Scientist: The target is the bacterial large ribosomal subunit protein uL5: MALRETFYKETIPQLKKELKIENELRVPRPVKGVVQIGIGKLVANSTENKERIIEDATYVLSMITGQKPKIVLAKKSVAGFKLRKGMPVALLVTLRKRRLLDFIERLLTYVLPRAKDFKGLTSKNFDSKGNINLGLKETNIFPETISDKIKYSFGFEVNLIASGKTKEENLKLWEALGFPIKK

The starting design is a 64-residue minibinder: GYSEEEQLNILDANLDEIETPEEFEEFLKDFEEFMKEVSPEVKEISKKMLEAMKKGEDYEKYLQ

Here is the predicted structure of the unmutated complex.
């Protein structure tokens, strides 16, 4: 059974009971996921390869999320980093609804178990509201991104936003979804 | 109460289960009752989203 189906049939009722929530709207839920590949350093160091870097990052992020990324441009120059206003610094995808839950399922099932630099979510991975902030060093832990045609290697960042009122409620949501949270 | 951002998050999080404008209208009634005081900006966004949904257009663009 897919994670999205289990979420609505089993997880939400379980959370409602565990958190003693009467109004269904108050039950914490995933809101959106932002998946981002930073390319600013690569582009700044190799401006003549800008188009290839964007092409490779676009391919990888599209395969990871199933959605076409948008290009994020620098809003100001950064001294010492060779970055100018208007230069591409990242590719970004915002995931909602089914695509978000499908991404979370892939993240939990295939990606995090294979990430050697991941030892579970700690307090550093959560903001004050209990949203997840996660950085991974290599996109190749997604098997669908492995290609002989790709020249550049990328890290990526995942930010998962939840709708719960408190950090405790949001942590219960992530735990109920299957995220490994360390004490 | 709920901040404007929190109101938008709850609205956004419930969209996955909403397929028709009628379902969204019913949700908005429950949403307004639960919130008791919906931010003017959230009201405007939800109104734009409903109108876009009725026309079969991209209603998620208002959630940025």
């Amino acid at each position: 059974m897919a994670l999205r189906e289990t979420f609505y049939k089993e997880t939400i009722p379980q959370l409602k009971k565990e958190l003693k929530i009467e109004n269904e709207l108050r039950v914490p839920r995933p809101v959106k996921g932002v998946v981002q590949i930073g390319i600013g350093k690569l582009v700044a160091n190799s401006t003549e390869n800008k188009e290839r870097i964007i092409e490779d990052a676009t391919y990888v992020l599209s395969m990871i999320t199933g959605q076409k990324p948008k290009i994020v441009l620098a809003k100001k120059s950064v001294a010492g980093f060779k970055l100018r206003k208007g230069m591409p610094v990242a590719l970004l995808v915002t995931l909602r609804k089914r695509r978000l839950l499908d991404f979370i399922e892939r993240l939990l099932t295939y990606v995090l178990p294979r990430a050697k630099d991941f030892k579970g979510l700690t307090s550093k991975n959560f903001d004050s509201k209990g949203n997840i902030n996660l950085g991974l060093k290599e996109t190749n832990i997604f098997p669908e991104t492995i290609s002989d045609k790709i020249k550049y290697s990328f890290g990526f960042e995942v930010n998962l936003i939840a709708s719960g009122k408190t950090k405790e409620e949001n942590l219960k949501l992530w735990e109920a979804l299957g995220f490994p949270i360390k004490k | 109460g709920y901040s404007e951002e929190e109101q938008l998050n709850i609205l956004d999080a419930n969209l996955d289960e909403i397929e028709t404008p009628e379902e969204f209208e019913e949700f908005l009634k429950d949403f307004e009752e639960f919130m008791k005081e919906v931010s003017p900006e959230v009201k405007e966004i939800s109104k734009k989203m409903l109108e876009a949904m009725k026309k079969g257009e991209d209603y998620e663009k208002y959630l940025q």

How does it sit?

Colleague: Its first helix lies against target V31 and R29, while its second puts F27 and F34 against target L25. Binder E5, E6, D12, D16, E17 and E60 form salt bridges with target K129, K165, R96, R4, R29 and K97, respectively. All structures and outcomes here are model predictions, so experiments might disagree.

Scientist: Which way does N9V shift predicted affinity?

Colleague: Sharply downward. Binder N9, in the first helix, rests against target V31, and the mutant has no reliable placement. Valine's branched side chain may suit the helix poorly.

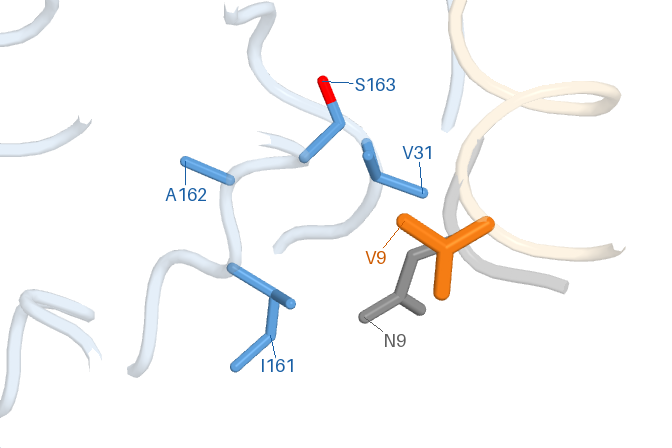
N9V near target V31 and I161, with the old side chain gray, the new one orange and target residues blue. These views use one predicted model apiece and draw its polar contacts as dashes; some don't hold up in repeat predictions, and the text doesn't count them.

Scientist: Is E17Q predicted to bind more strongly, more weakly or the same?

Colleague: More strongly, so it becomes the baseline. This loop residue keeps its contact with target Y8 but loses the salt bridge to R29, while binder D12 now nestles against target R96. Perhaps glutamine eases crowding of negative charge beside binder D16.

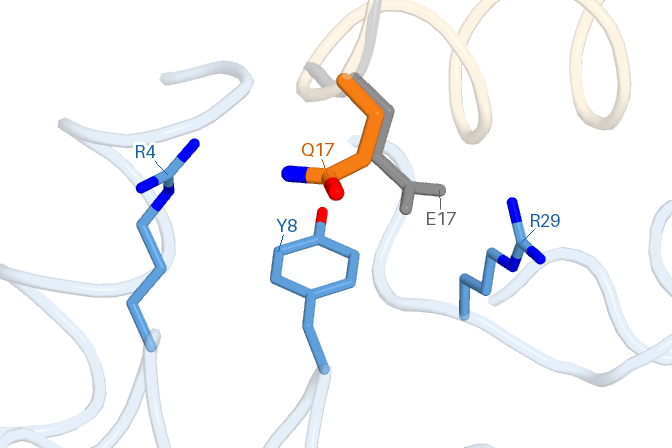
E17Q with target R4, Y8 and R29.

Scientist: Does Q64N improve recognition of the target?

Colleague: No, predicted recognition worsens. The binder's terminal Q64 makes a backbone hydrogen bond with target R96. The shorter asparagine only grazes that residue, and binder D12 stops packing against it, suggesting a looser fit there.

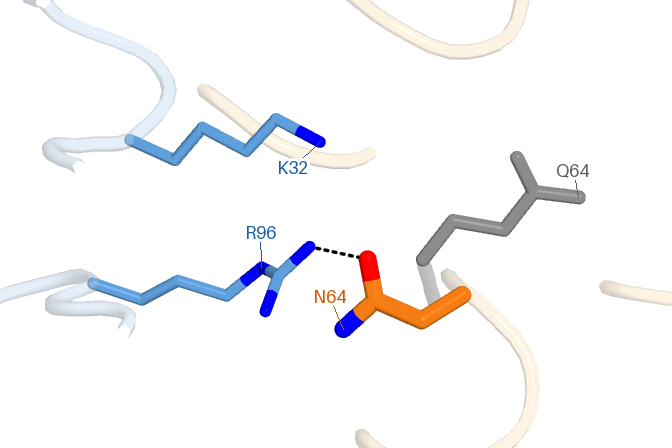
Q64N with target K32 and R96.

Scientist: Is binding diminished with F27Y?

Colleague: Yes, greatly, in the prediction. Both rings lie against target L25, and binder N14 gains contact there, but binder D12 and L15 lose their packing against target R96 and K97. The added hydroxyl may fit this greasy spot poorly and shift the first helix.

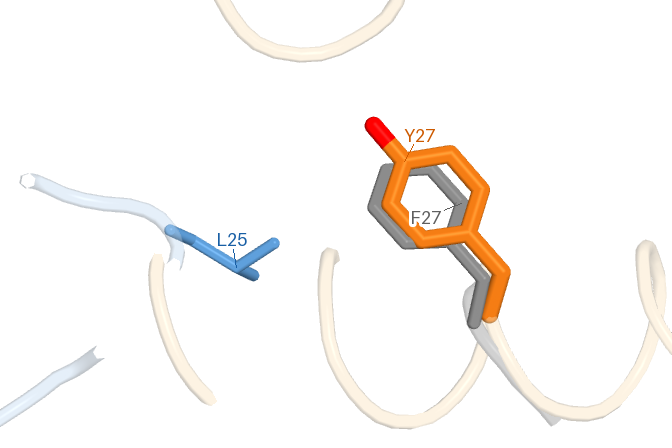
F27Y with target L25.

Scientist: Would L15W hurt the binder's grip?

Colleague: Yes, it is expected to weaken considerably. Like leucine, tryptophan leans on target K97 from the first helix. Binder L63 gains a backbone hydrogen bond to target R96, but binder D16 stops packing against target Y8. The bulky ring may disturb the local fit.

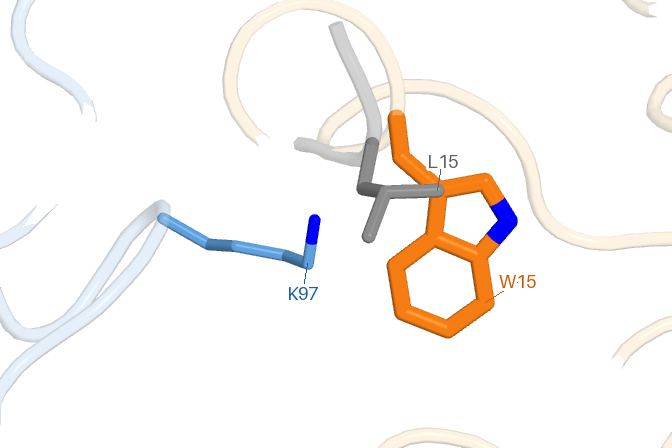
L15W with target K97.

Scientist: In which direction does E6R+I10W move affinity?

Colleague: Steeply down, by prediction. In the first helix, E6 packs and pairs with target K165, while I10 skims target L25 and S163. The mutant's position is uncertain. Charge repulsion or tryptophan's bulk could be responsible.

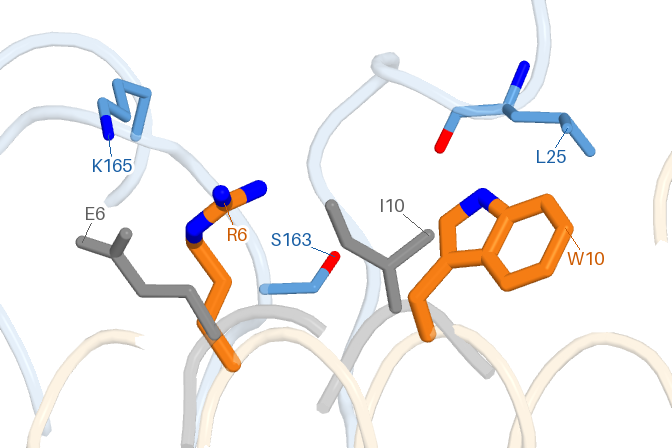
E6R+I10W laid onto the baseline's pose, with target L25, S163 and K165.

Scientist: Where does N14F+D16Q fall: stronger, weaker or unchanged?

Colleague: Much weaker, as modelled, without a convincing binding arrangement. Binder N14 hydrogen-bonds to target R29, which phenylalanine's side chain cannot do. Binder D16 pairs with target R4, hydrogen-bonds to Y8 and the R98 backbone, and touches K97; glutamine removes its charge. Either substitution could be costly.

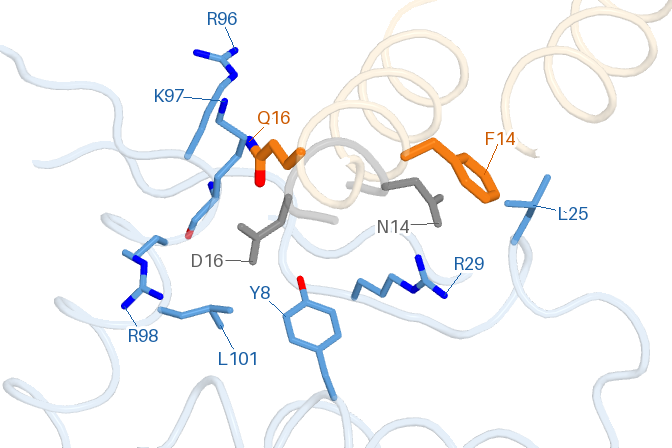
N14F+D16Q laid onto the baseline's pose, with target Y8, R29, K97 and R98.

Scientist: Does E60W confer better recognition?

Colleague: No, computed recognition is far poorer. E60, in the binder's tail, forms a salt bridge with target K97. Tryptophan cannot supply that charge, which may be why the mutant has no dependable placement.

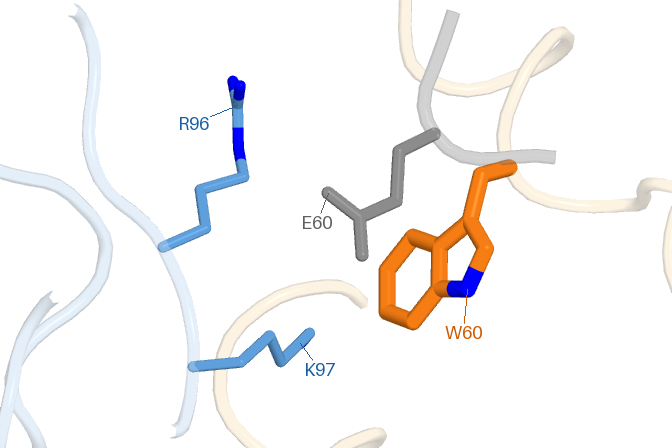
E60W with target R96 and K97.

Scientist: Does D12G diminish binding?

Colleague: Yes, predicted binding falls steeply, and the docking becomes uncertain. Binder D12 fits against target V31 and R96, forming a salt bridge with the latter. Glycine removes the side chain and may also loosen the first helix.

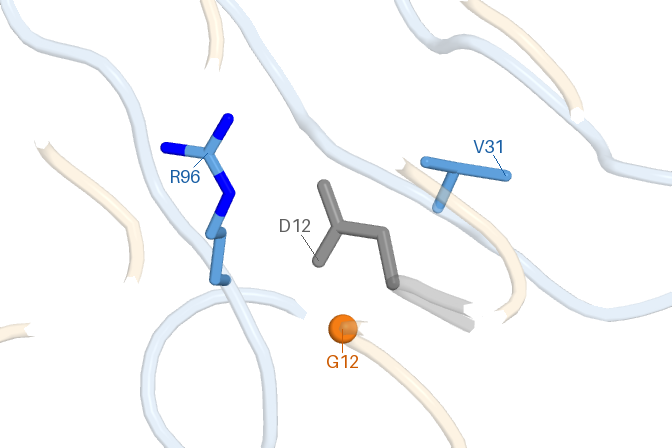
D12G laid onto the baseline's pose, with target V31 and R96.

Scientist: Would E6Q+D30T weaken the grip?

Colleague: No, modelled binding holds about steady, and the baseline stays. Binder Q6 gives up the salt bridge and only brushes target K165. Position 30, in the second helix, remains at the fringe of target L25. That bridge seems dispensable, unless threonine compensates.

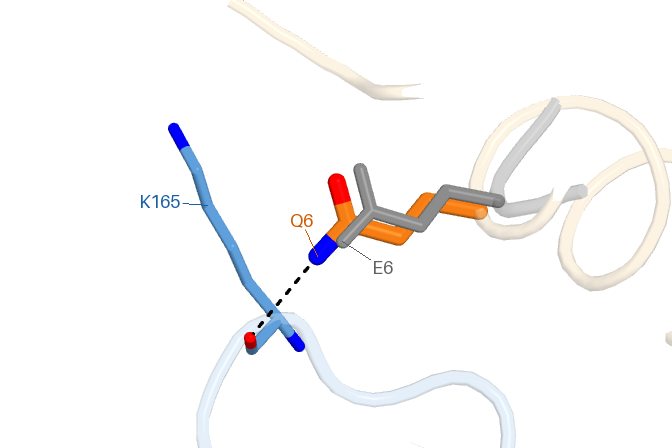
The E6Q substitution with target K165.

Scientist: Does affinity rise or fall with A13S+F27P?

Colleague: It likely falls a long way, and the binder's position is unresolved. Binder A13 tucks against target R29 and V31, where serine adds polarity. Proline removes the ring against target L25 and may break the second helix. Their effects cannot be separated.

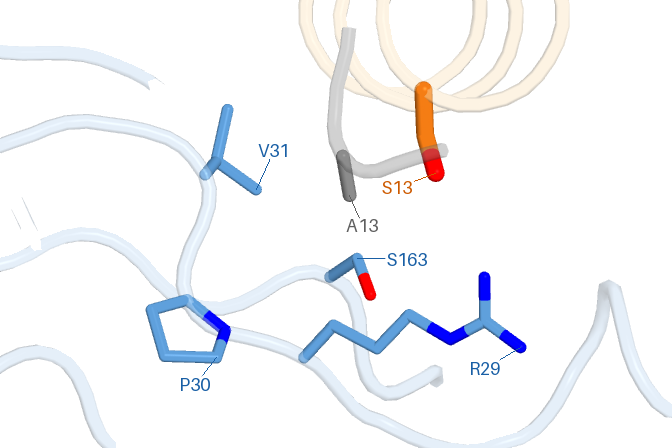
The A13S substitution laid onto the baseline's pose, with target R29, P30 and V31.

Scientist: Is E60I+L63F a stronger, weaker or equal binder?

Colleague: A far weaker one, in the prediction, with no trustworthy placement. Isoleucine cannot pair with target K97, and phenylalanine enlarges the tail residue resting on target R96. Losing the charge may suffice, as E60W suggests, but L63F could contribute.

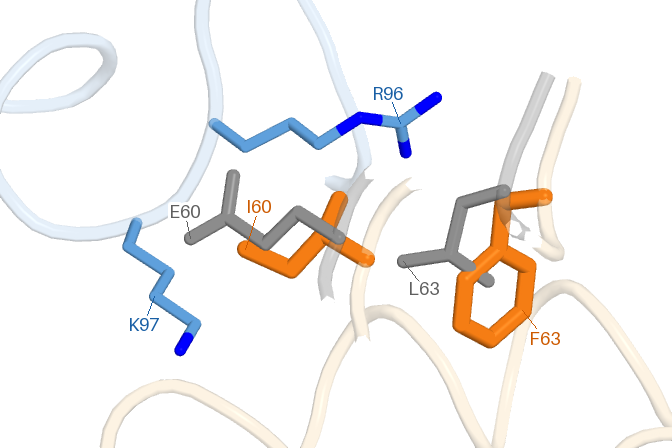
E60I+L63F with target R96 and K97.

Scientist: Is recognition improved by Y2W+Q64E?

Colleague: No, it is predicted to worsen greatly. Binder Y2 lies against target K165, and binder Q64 makes its backbone bond with target R96. With a larger ring at one end and added negative charge at the other, no clear arrangement emerges, and neither substitution can be singled out.

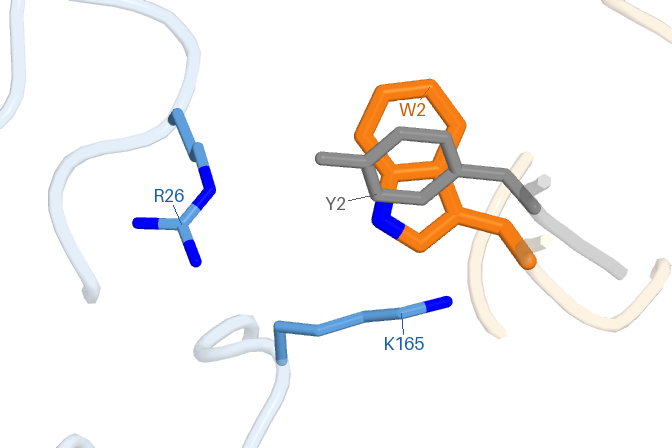
The Y2W substitution laid onto the baseline's pose, with target R26 and K165.

Scientist: Is binding reduced with D30H+E41K?

Colleague: No, predicted binding is enhanced, and this becomes the baseline. Histidine, like aspartate, merely skirts target L25. Position 41, in the third helix, has no lasting target contact either way, and binder D12 loses its packing against target R96. The contacts don't explain the gain. Reducing the binder's negative charge might help, through either substitution or both.

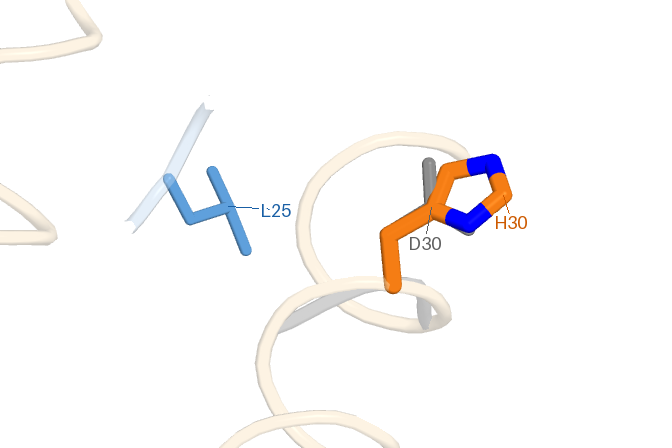
The D30H substitution with target L25.

Scientist: Would L15F hurt the grip?

Colleague: Yes, a large loss is predicted. Phenylalanine keeps leucine's contact with target K97, and binder N14 gains one with target L25. That hardly explains the drop, though together with L15W it suggests that aromatic rings fit poorly here.

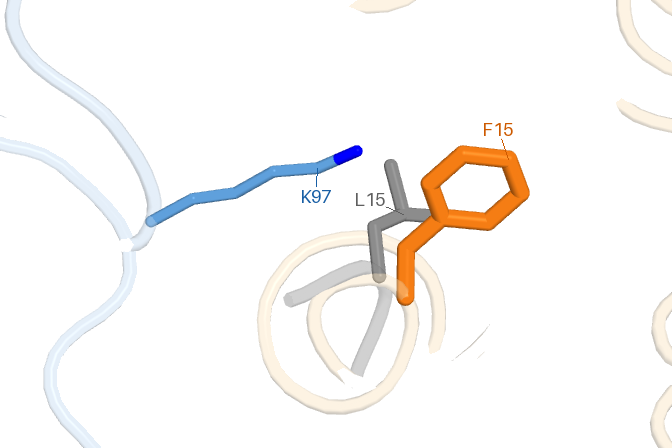
L15F with target K97.

Scientist: Which way does Q64R shift affinity?

Colleague: Downward, as computed. In this baseline, Q64's backbone hydrogen bond is with target K32. Arginine loses it and only brushes target R96, although binder E60 gains packing against target K97. Its charge may be unwelcome here, but neutral asparagine also loses ground, so glutamine's shape may matter.

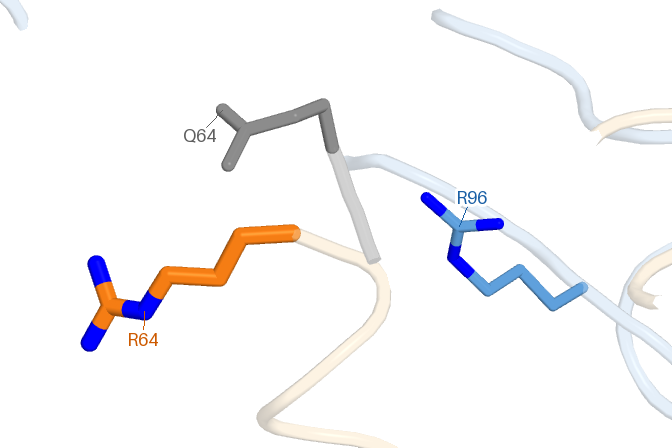
Q64R with target R96.

Scientist: Which design is best overall?

Colleague: The one carrying E17Q+D30H+E41K, which has a confidently modelled interface and is predicted to bind far better than the start: GYSEEEQLNILDANLDQIETPEEFEEFLKHFEEFMKEVSPKVKEISKKMLEAMKKGEDYEKYLQ

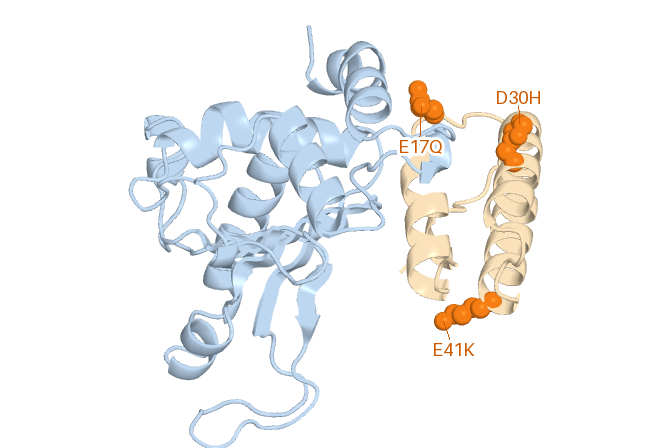
The final complex, with the target pale blue, the binder pale orange and the substituted side chains as orange spheres.

Scientist: So what does this target want from a binder?

Colleague: The predictions favor acidic side chains at binder positions 12 and 60, facing target R96 and K97. They favor asparagine at 9 against target V31, leucine at 15 against target K97, phenylalanine at 27 against target L25, and glutamine at 64. Binder A13, N14 and D16 also seem worth keeping for their contacts around target R29, V31, R4 and Y8, though they change only in paired substitutions.

Not every salt bridge is needed: neutral glutamine is preferred at 17 and appears tolerated at 6. Histidine at 30 and lysine at 41 are favored as a pair. The predictions argue against aromatic rings at 15, a hydroxyl on the ring at 27, valine at 9, and removing the acids at 12 and 60.